# Side-chain substitutions in an antibody Fv modelled against a Roseburia ACT domain-containing protein

The target is an ACT domain-containing protein from unclassified Roseburia, or possibly one domain of it: MAKTNHVICIAVPNQPAGLDKALAVIEENNISIEYMYSLNYIIGNKALMVLRLKSDEMERAKIAELLCENEIVMVTQSDINKL

The starting antibody Fv: VH: QVQLQESGPGLVKPSETLSLTCTVSGGDNYLFLYSFGWIRQPPGKGLEWIGSILQGRFTYYNPSLKSRVTISVDTSKNQFSLKMNSMTAADTAVYYCARAGYYYDPSSSSRRGYYFEYWGQGTLVTVSS VL: QSALTQPPSVSGAPGQRVAISCTGSSANIGAGYYVHWYQQLPRTAPKLLIYGGNKRPSGVPDRFSGSQSGTSASLVITGLQPEDEADYFCQSSDYRNRLWVFGTGTKVTVL

The two are predicted to dock like this:
Amino acid sequence: MAKTNHVICIAVPNQPAGLDKALAVIEENNISIEYMYSLNYIIGNKALMVLRLKSDEMERAKIAELLCENEIVMVTQSDINKL
Amino acid sequence: QVQLQESGPGLVKPSETLSLTCTVSGGDNYLFLYSFGWIRQPPGKGLEWIGSILQGRFTYYNPSLKSRVTISVDTSKNQFSLKMNSMTAADTAVYYCARAGYYYDPSSSSRRGYYFEYWGQGTLVTVSS
Amino acid sequence: QSALTQPPSVSGAPGQRVAISCTGSSANIGAGYYVHWYQQLPRTAPKLLIYGGNKRPSGVPDRFSGSQSGTSASLVITGLQPEDEADYFCQSSDYRNRLWVFGTGTKVTVL
Repeated sequence: MAKTNHVICIAVPNQPAGLDKALAVIEENNISIEYMYSLNYIIGNKALMVLRLKSDEMERAKIAELLCENEIVMVTQSDINKL
Repeated sequence: QVQLQESGPGLVKPSETLSLTCTVSGGDNYLFLYSFGWIRQPPGKGLEWIGSILQGRFTYYNPSLKSRVTISVDTSKNQFSLKMNSMTAADTAVYYCARAGYYYDPSSSSRRGYYFEYWGQGTLVTVSS
Repeated sequence: QSALTQPPSVSGAPGQRVAISCTGSSANIGAGYYVHWYQQLPRTAPKLLIYGGNKRPSGVPDRFSGSQSGTSASLVITGLQPEDEADYFCQSSDYRNRLWVFGTGTKVTVL
């Protein structure tokens, strides 16, 4: 199978350079970012960002576990609805 | 600010299942934003990590306990729970819940790790007939 | 499974310096995972003392310091006080933060 695309929402610290950890983890694992944008929405003191990821070798579930292991918060629609 | 409180029975019979609950309160402590763990300490002995749950999604367990331990969440009550099957006298301990913090050095991605920043008061569980 | 190794006890007089070692392996500390330290006063819950190898949370006196190198870490207490008499535990992780491990613990006695 060729490249696999994943659209995810993450919550990052709402401060300068708050996205740096997430980007570093993604780059370290050879995951490409096709695009990203802010949802202009805050939960706690974290800002929501949408990322579209490309990976040759990694399924969405593995990407989610990788991000969680590195304390990058993934947010689902279900999480938002519980607010 | 953040507070954690363990609740559950103080006495369990051998072979029974232990169920403990940790209630998380104070601040913006949504379970999907943070990571939490269970740790135990037999009387007069050291700390033993039981398991952790990351953002209410992924659970990791101490391999020596994995076959009989389950950690779960109830996000509507902001609680997470420990279930441990087949209790024996060796499982008599104070059980703690804790919220994990994460340290990351941006200059070295290999230097990182979880620590337990906030702890509950602990609850003694005695396994006795 | 495998715990980080600490001496069972250390002692010192008030005002003296004590050091507590924490020895791991190439799979945890040696793989670059940080060491954290906890103080446990009698009949109380552990309290975070040092995180990220050498960082002190707010409220922890600067007489507590941490360092790590290779497969080992060290907690140093200078100016030892009677209230420092407690159990001290190191903690780290390995295997992509999927195995979290405590040290065996050290009782500090103030003479």

In the starting complex, VH CDR-H2 and CDR-H3 meet a largely acidic target surface, comprising helical Glu65, Cys68, Glu69 and Asn70 and the loop beginning at Glu71. CDR-H3 also reaches target Lys21 and Glu28, while CDR-H1 covers target Ile43, Asp79 and Leu83. VL contributes through CDR-L3.

All structures are computed, and every outcome is a prediction drawn from the modelled interface, not a measurement. Numbering is sequential along each chain. Binder residues carry VH or VL, and the rest belong to the target. Each step modifies the parent, the best design so far.

## Step 1. VH Phe58 and VL Arg98

This step puts methionine in place of VH Phe58, which rests against Ala64, Glu65 and Cys68, and tyrosine in place of VL Arg98, which forms salt bridges with Glu65 and Glu69. The pair is predicted to be harmful and is dropped. No reliable complex emerges, so the new contacts are unknown. Loss of the ring, the positive charge or both could be responsible.

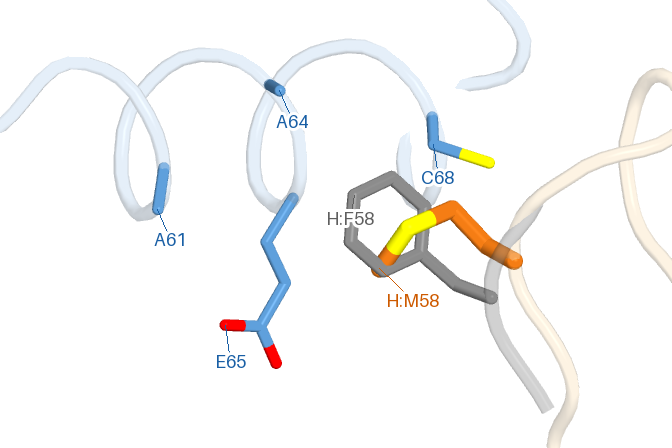
Methionine (orange) in place of VH Phe58 (gray), with target Ala64, Glu65 and Cys68 in blue. Only one of the repeated predictions is pictured each time, with dashes for its possible hydrogen bonds; the text counts only contacts that most of the models share.

## Step 2. VH Phe32

Glutamine goes in place of VH Phe32, whose ring lies against Ile43, Asp79 and Leu83. Predicted binding is weaker, and the parent stands. The variant cannot be placed confidently on the target, but a polar amide is plausibly a poor partner for the aliphatic Ile43 and Leu83.

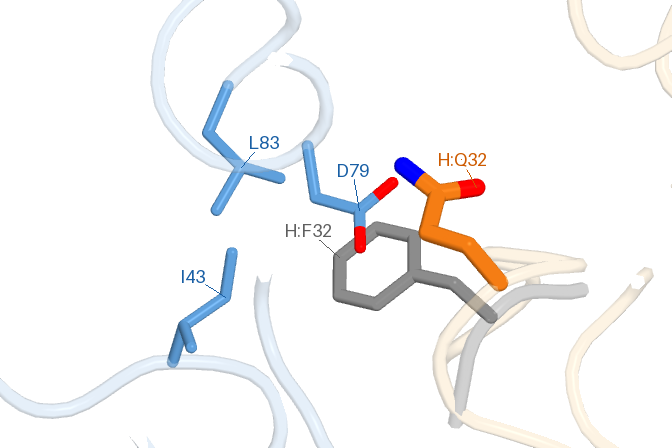
Glutamine in place of VH Phe32, near target Ile43, Asp79 and Leu83.

## Step 3. VL Arg98

Lysine is tried in place of VL Arg98, which pairs with Glu65 and Glu69 and also leans on the latter. The substitution is predicted to be harmless but offers no gain, so arginine stays. Lysine keeps the salt bridges without the packing on Glu69, and VH Phe32 picks up Val75. Either cation appears able to complement these carboxylates.

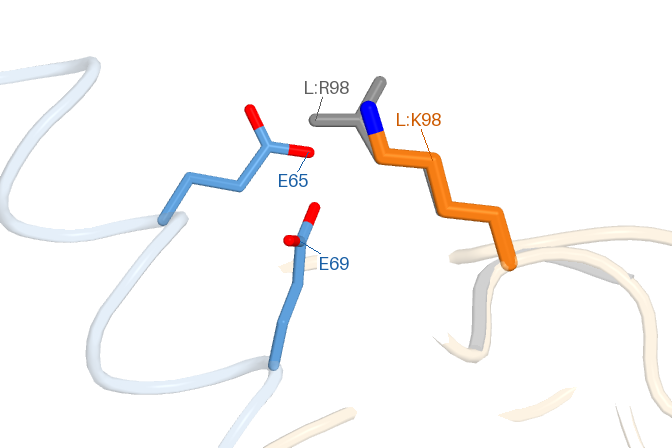
Lysine in place of VL Arg98, with target Glu65 and Glu69.

## Step 4. VH Tyr30

The substitution is threonine in place of VH Tyr30, which touches Leu83. It comes out behind in the prediction and is discarded. The binding geometry is too uncertain to assign contacts, although a short, branched side chain may fail to reach the nonpolar surface that the ring covers.

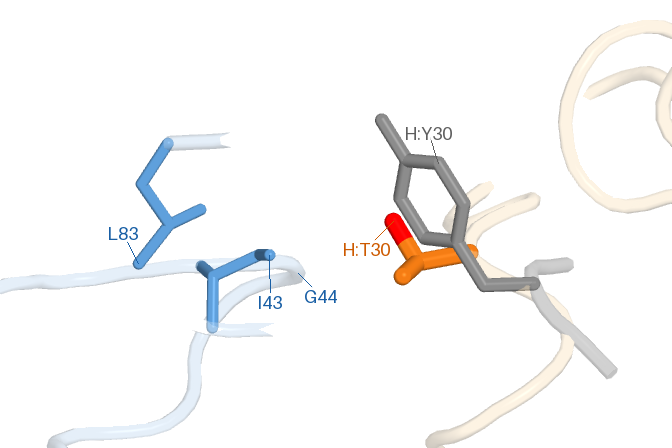
Threonine in place of VH Tyr30, near target Ile43, Gly44 and Leu83.

## Step 5. VH Phe32

Leucine is introduced in place of VH Phe32, the ring contacting Ile43, Asp79 and Leu83. This is computed to be unfavorable, and phenylalanine remains. The model gives no dependable pose. Since glutamine and leucine both fall short, the position probably depends on the size or flatness of the ring as well as its hydrophobicity.

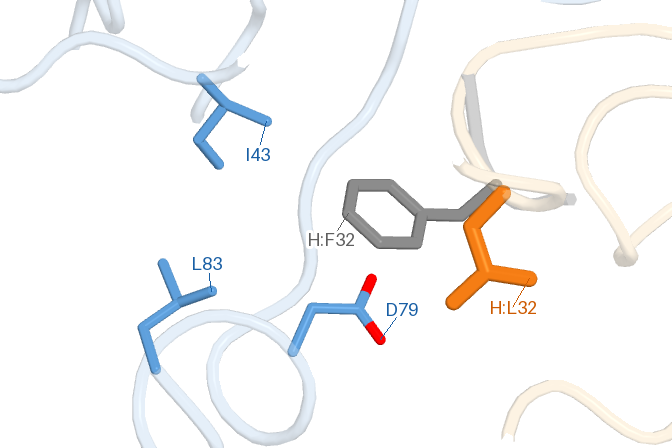
Leucine in place of VH Phe32, beside target Ile43, Asp79 and Leu83.

## Step 6. VH Tyr114

Tryptophan goes in place of VH Tyr114. The tyrosine lies against Glu69 and Glu71 and hydrogen-bonds to the Glu71 side chain and the backbones of Cys68, Glu69 and Glu71. The modelled interface improves, and this variant becomes the parent.

Tryptophan retains the packing but hydrogen-bonds only to the Glu69 backbone. Elsewhere, VH Phe32 gains Val75, VH Arg57 forms a salt bridge with Asp79, and VH Ser35 loses its hydrogen bond to Glu71. The benefit may come from the fit of the indole or from these adjustments across the site.

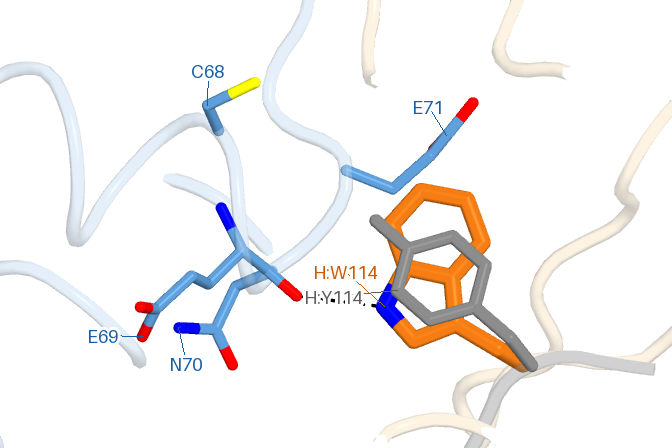
Tryptophan in place of VH Tyr114, with target Cys68, Glu69, Asn70 and Glu71.

## Step 7. VH Leu33 and VH Leu54

Aspartate in place of VH Leu33, which touches Lys46 in the parent, is combined with tyrosine in place of VH Leu54, which touches Cys68. Predicted binding is much weaker, and neither is kept. No trustworthy arrangement of the complex is available. Burying a carboxylate could be costly even near a lysine, and tyrosine could crowd Cys68, but these effects cannot be separated.

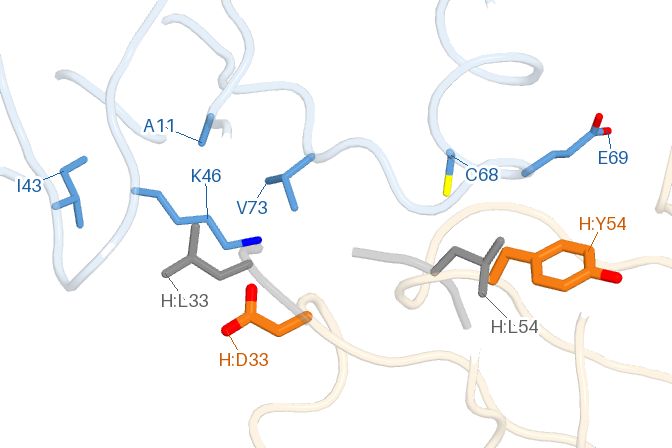
Aspartate in place of VH Leu33 and tyrosine in place of VH Leu54, with target Ile43, Lys46, Cys68 and Val73.

## Step 8. VH Gln55

This step tests asparagine in place of VH Gln55, which sits against Cys68 and Val73. The modelled interface deteriorates, leaving the parent unchanged. Asparagine touches the same residues, so the contacts do not explain the result. An amide shorter by one methylene may fit less closely in this particular parent.

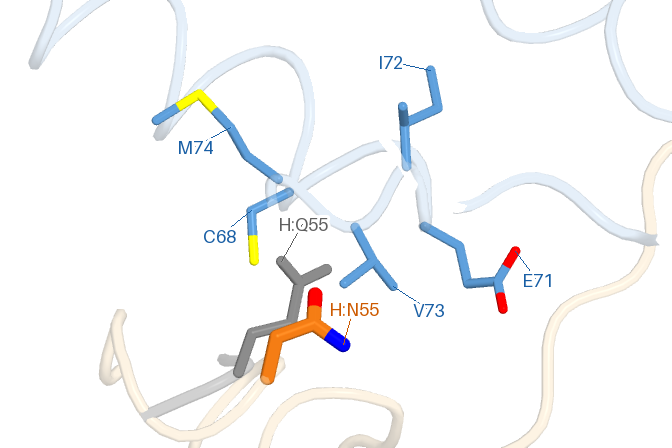
Asparagine in place of VH Gln55, near target Cys68, Ile72, Val73 and Met74.

## Step 9. VH Phe58 and VH Trp114

Isoleucine goes in place of VH Phe58, which covers Ala64, Glu65 and Cys68. Asparagine goes in place of VH Trp114, which lies along Glu69 and Glu71 and hydrogen-bonds to the Glu69 backbone. The variant comes out about level in the prediction and is not adopted.

Isoleucine keeps Glu65 and Cys68, while asparagine touches and hydrogen-bonds to Glu71. VH Ser35 regains its bond to Glu71, VH Arg112 bonds to the Glu69 backbone, and VH Arg57 trades its Asp79 salt bridge for contact with Cys68. Hydrogen bonds from VH Tyr60 to Glu65 and from VH Tyr102 to Asn70 disappear. Gains and losses apparently cancel.

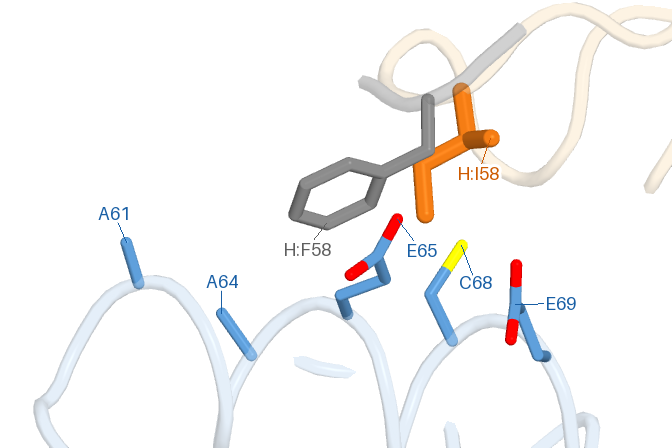
Isoleucine in place of VH Phe58, with target Ala64, Glu65 and Cys68.

## Step 10. VH Gln55

Aspartate is tried in place of VH Gln55, the neighbor of Cys68 and Val73. The substitution is predicted to be harmful and is set aside. Aspartate preserves those contacts, but the salt bridge between VH Arg57 and Asp79 is lost. A negative charge is probably ill suited to this acidic surface, and the shorter reach may also matter.

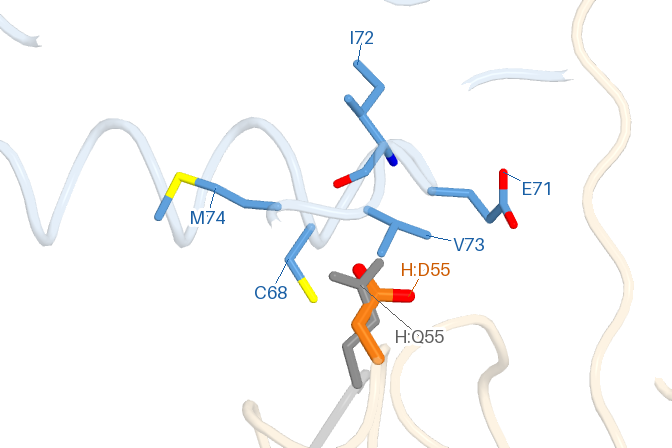
Aspartate in place of VH Gln55, near target Cys68, Glu71 and Val73.

## Step 11. VH Tyr104

Phenylalanine in place of VH Tyr104 removes the hydroxyl from a ring that rests on Lys21. Predicted binding is stronger, and the variant becomes the parent. The ring now touches Ala24 as well as Lys21, although VH Arg57 loses its salt bridge to Asp79. A less polar ring likely settles better against the alanine methyl group and the aliphatic part of the lysine.

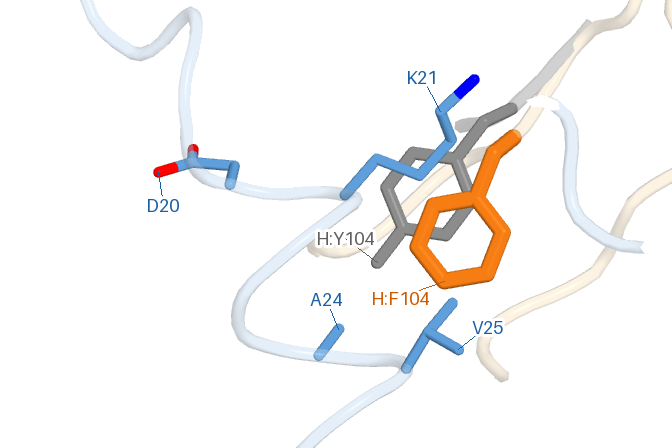
Phenylalanine in place of VH Tyr104, with target Asp20, Lys21, Ala24 and Val25.

## Step 12. VH Phe58 and VH Tyr102

Asparagine goes in place of VH Phe58, which contacts Ala64, Glu65 and Cys68. Leucine goes in place of VH Tyr102, which spans Lys21, Asn70 and Glu71 and hydrogen-bonds to Asn70. Together they are computed to be strongly unfavorable, and the parent is retained.

Asparagine reaches only Cys68. Leucine still touches Asn70 and Glu71, and its backbone bonds to Glu71, but it loses Lys21 and the Asn70 hydrogen bond. VH Tyr60 also loses its bond to Glu65. Reduced aromatic coverage at either position may outweigh gains elsewhere, such as VH Phe32 reaching Leu83 and VH Phe104 reaching Val25.

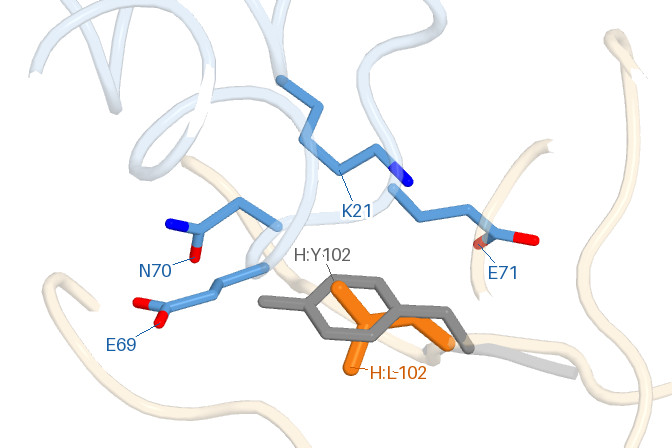
Leucine in place of VH Tyr102, near target Lys21, Asn70 and Glu71.

## Step 13. VH Gln55 and VH Tyr102

Asparagine in place of VH Gln55 accompanies phenylalanine in place of VH Tyr102. In this parent, the glutamine touches Cys68 and Val73 and hydrogen-bonds to the Ile72 and Met74 backbones. The tyrosine contacts Lys21, Asn70 and Glu71, with a hydrogen bond to Asn70. The pair comes out ahead in the prediction, and both are carried forward.

Asparagine keeps Val73 and the Met74 backbone bond, phenylalanine keeps the ring contacts without the hydrogen bond, and VH Arg57 again pairs with Asp79. The hydroxyl thus seems dispensable. Asparagine alone is unfavorable in step 8, but the parent differs there, so neither substitution can be credited separately.

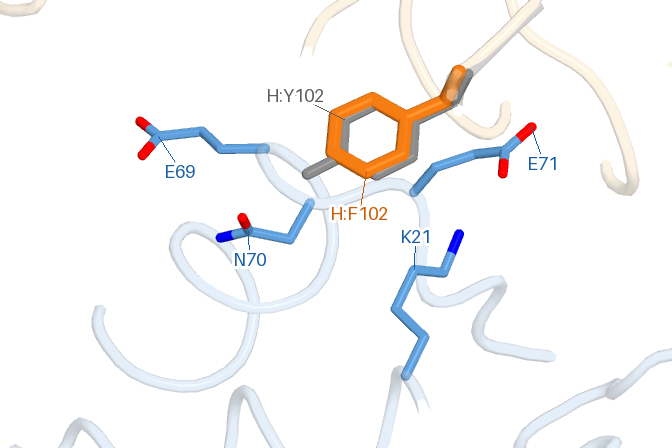
Phenylalanine in place of VH Tyr102, near target Lys21, Asn70 and Glu71.

## Step 14. VH Phe104 and VH Arg112

Tyrosine goes in place of VH Phe104, which lies on Lys21 and Ala24. Lysine goes in place of VH Arg112, which forms a salt bridge with Glu28 and a hydrogen bond with Asn70. The modelled interface deteriorates sharply, and both are rejected.

Tyrosine touches Ala17 and Lys21 but leaves Ala24. Lysine keeps the Asn70 bond, loses Glu28 and sits close to Lys21. Exchanging charge attraction for repulsion probably adds to the cost of reversing step 11.

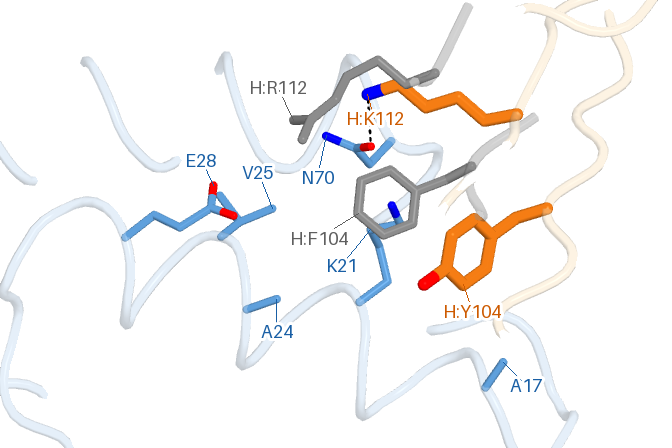
Tyrosine in place of VH Phe104 and lysine in place of VH Arg112, with target Lys21, Ala24, Glu28 and Asn70.

## Step 15. VH Tyr60 and VH Phe104

Arginine goes in place of VH Tyr60, which hydrogen-bonds to Glu65 and Glu69 and rests on the latter. Tryptophan goes in place of VH Phe104, which contacts Lys21 and Ala24. Predicted binding is essentially unchanged, so the parent stays. Arginine lies against Glu65 and forms salt bridges with it and Glu69, while tryptophan adds Asp20 to the existing ring contacts. Each may be an adequate replacement, or opposing effects may cancel.

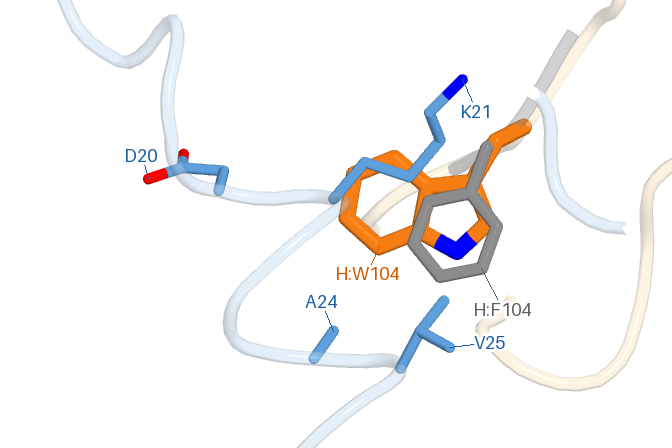
Tryptophan in place of VH Phe104, with target Asp20, Lys21, Ala24 and Val25.

## The resulting design and what the predictions favor

The best design comes from step 13 and carries VH Asn55, VH Phe102, VH Phe104 and VH Trp114. Its interface is confidently modelled, and its predicted binding is far stronger than that of the starting Fv.

Its sequence: VH: QVQLQESGPGLVKPSETLSLTCTVSGGDNYLFLYSFGWIRQPPGKGLEWIGSILNGRFTYYNPSLKSRVTISVDTSKNQFSLKMNSMTAADTAVYYCARAGFYFDPSSSSRRGWYFEYWGQGTLVTVSS VL: QSALTQPPSVSGAPGQRVAISCTGSSANIGAGYYVHWYQQLPRTAPKLLIYGGNKRPSGVPDRFSGSQSGTSASLVITGLQPEDEADYFCQSSDYRNRLWVFGTGTKVTVL

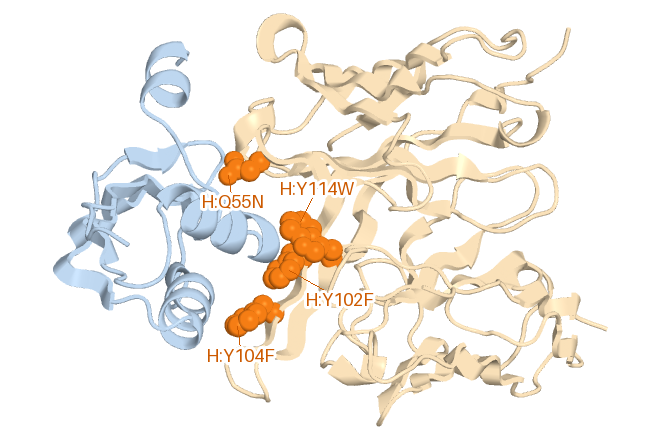
The final complex, with the target pale blue, the binder pale orange and side chains that differ from the start as orange spheres.

The predictions favor a VH-dominated interface rich in aromatic side chains. VH Tyr30 and VH Phe32 cover the patch around Ile43, and VH Phe58 covers Ala64, Glu65 and Cys68. Rings without hydroxyls suit VH positions 102 and 104 beside Lys21. VH Trp114 is preferred to tyrosine against Glu69 and Glu71, although asparagine is tolerated there alongside VH Ile58.

Around these rings, the modelled interface pairs target carboxylates with cations or hydrogen-bond donors: VH Arg112 with Glu28, VH Arg57 with Asp79, and VH Tyr60 with Glu65 and Glu69. VH position 55 favors a neutral amide, whose preferred length may depend on its neighbors.

The predictions disfavor the smaller, nonaromatic residues tried at VH positions 30 and 32, and an acid at VH position 55. Paired substitutions also argue, less directly, against replacing VH Leu33 and VH Leu54 with charged or bulky residues, removing the rings at VH positions 58 and 102 together, and moving the charge of VH Arg112 from Glu28 toward Lys21.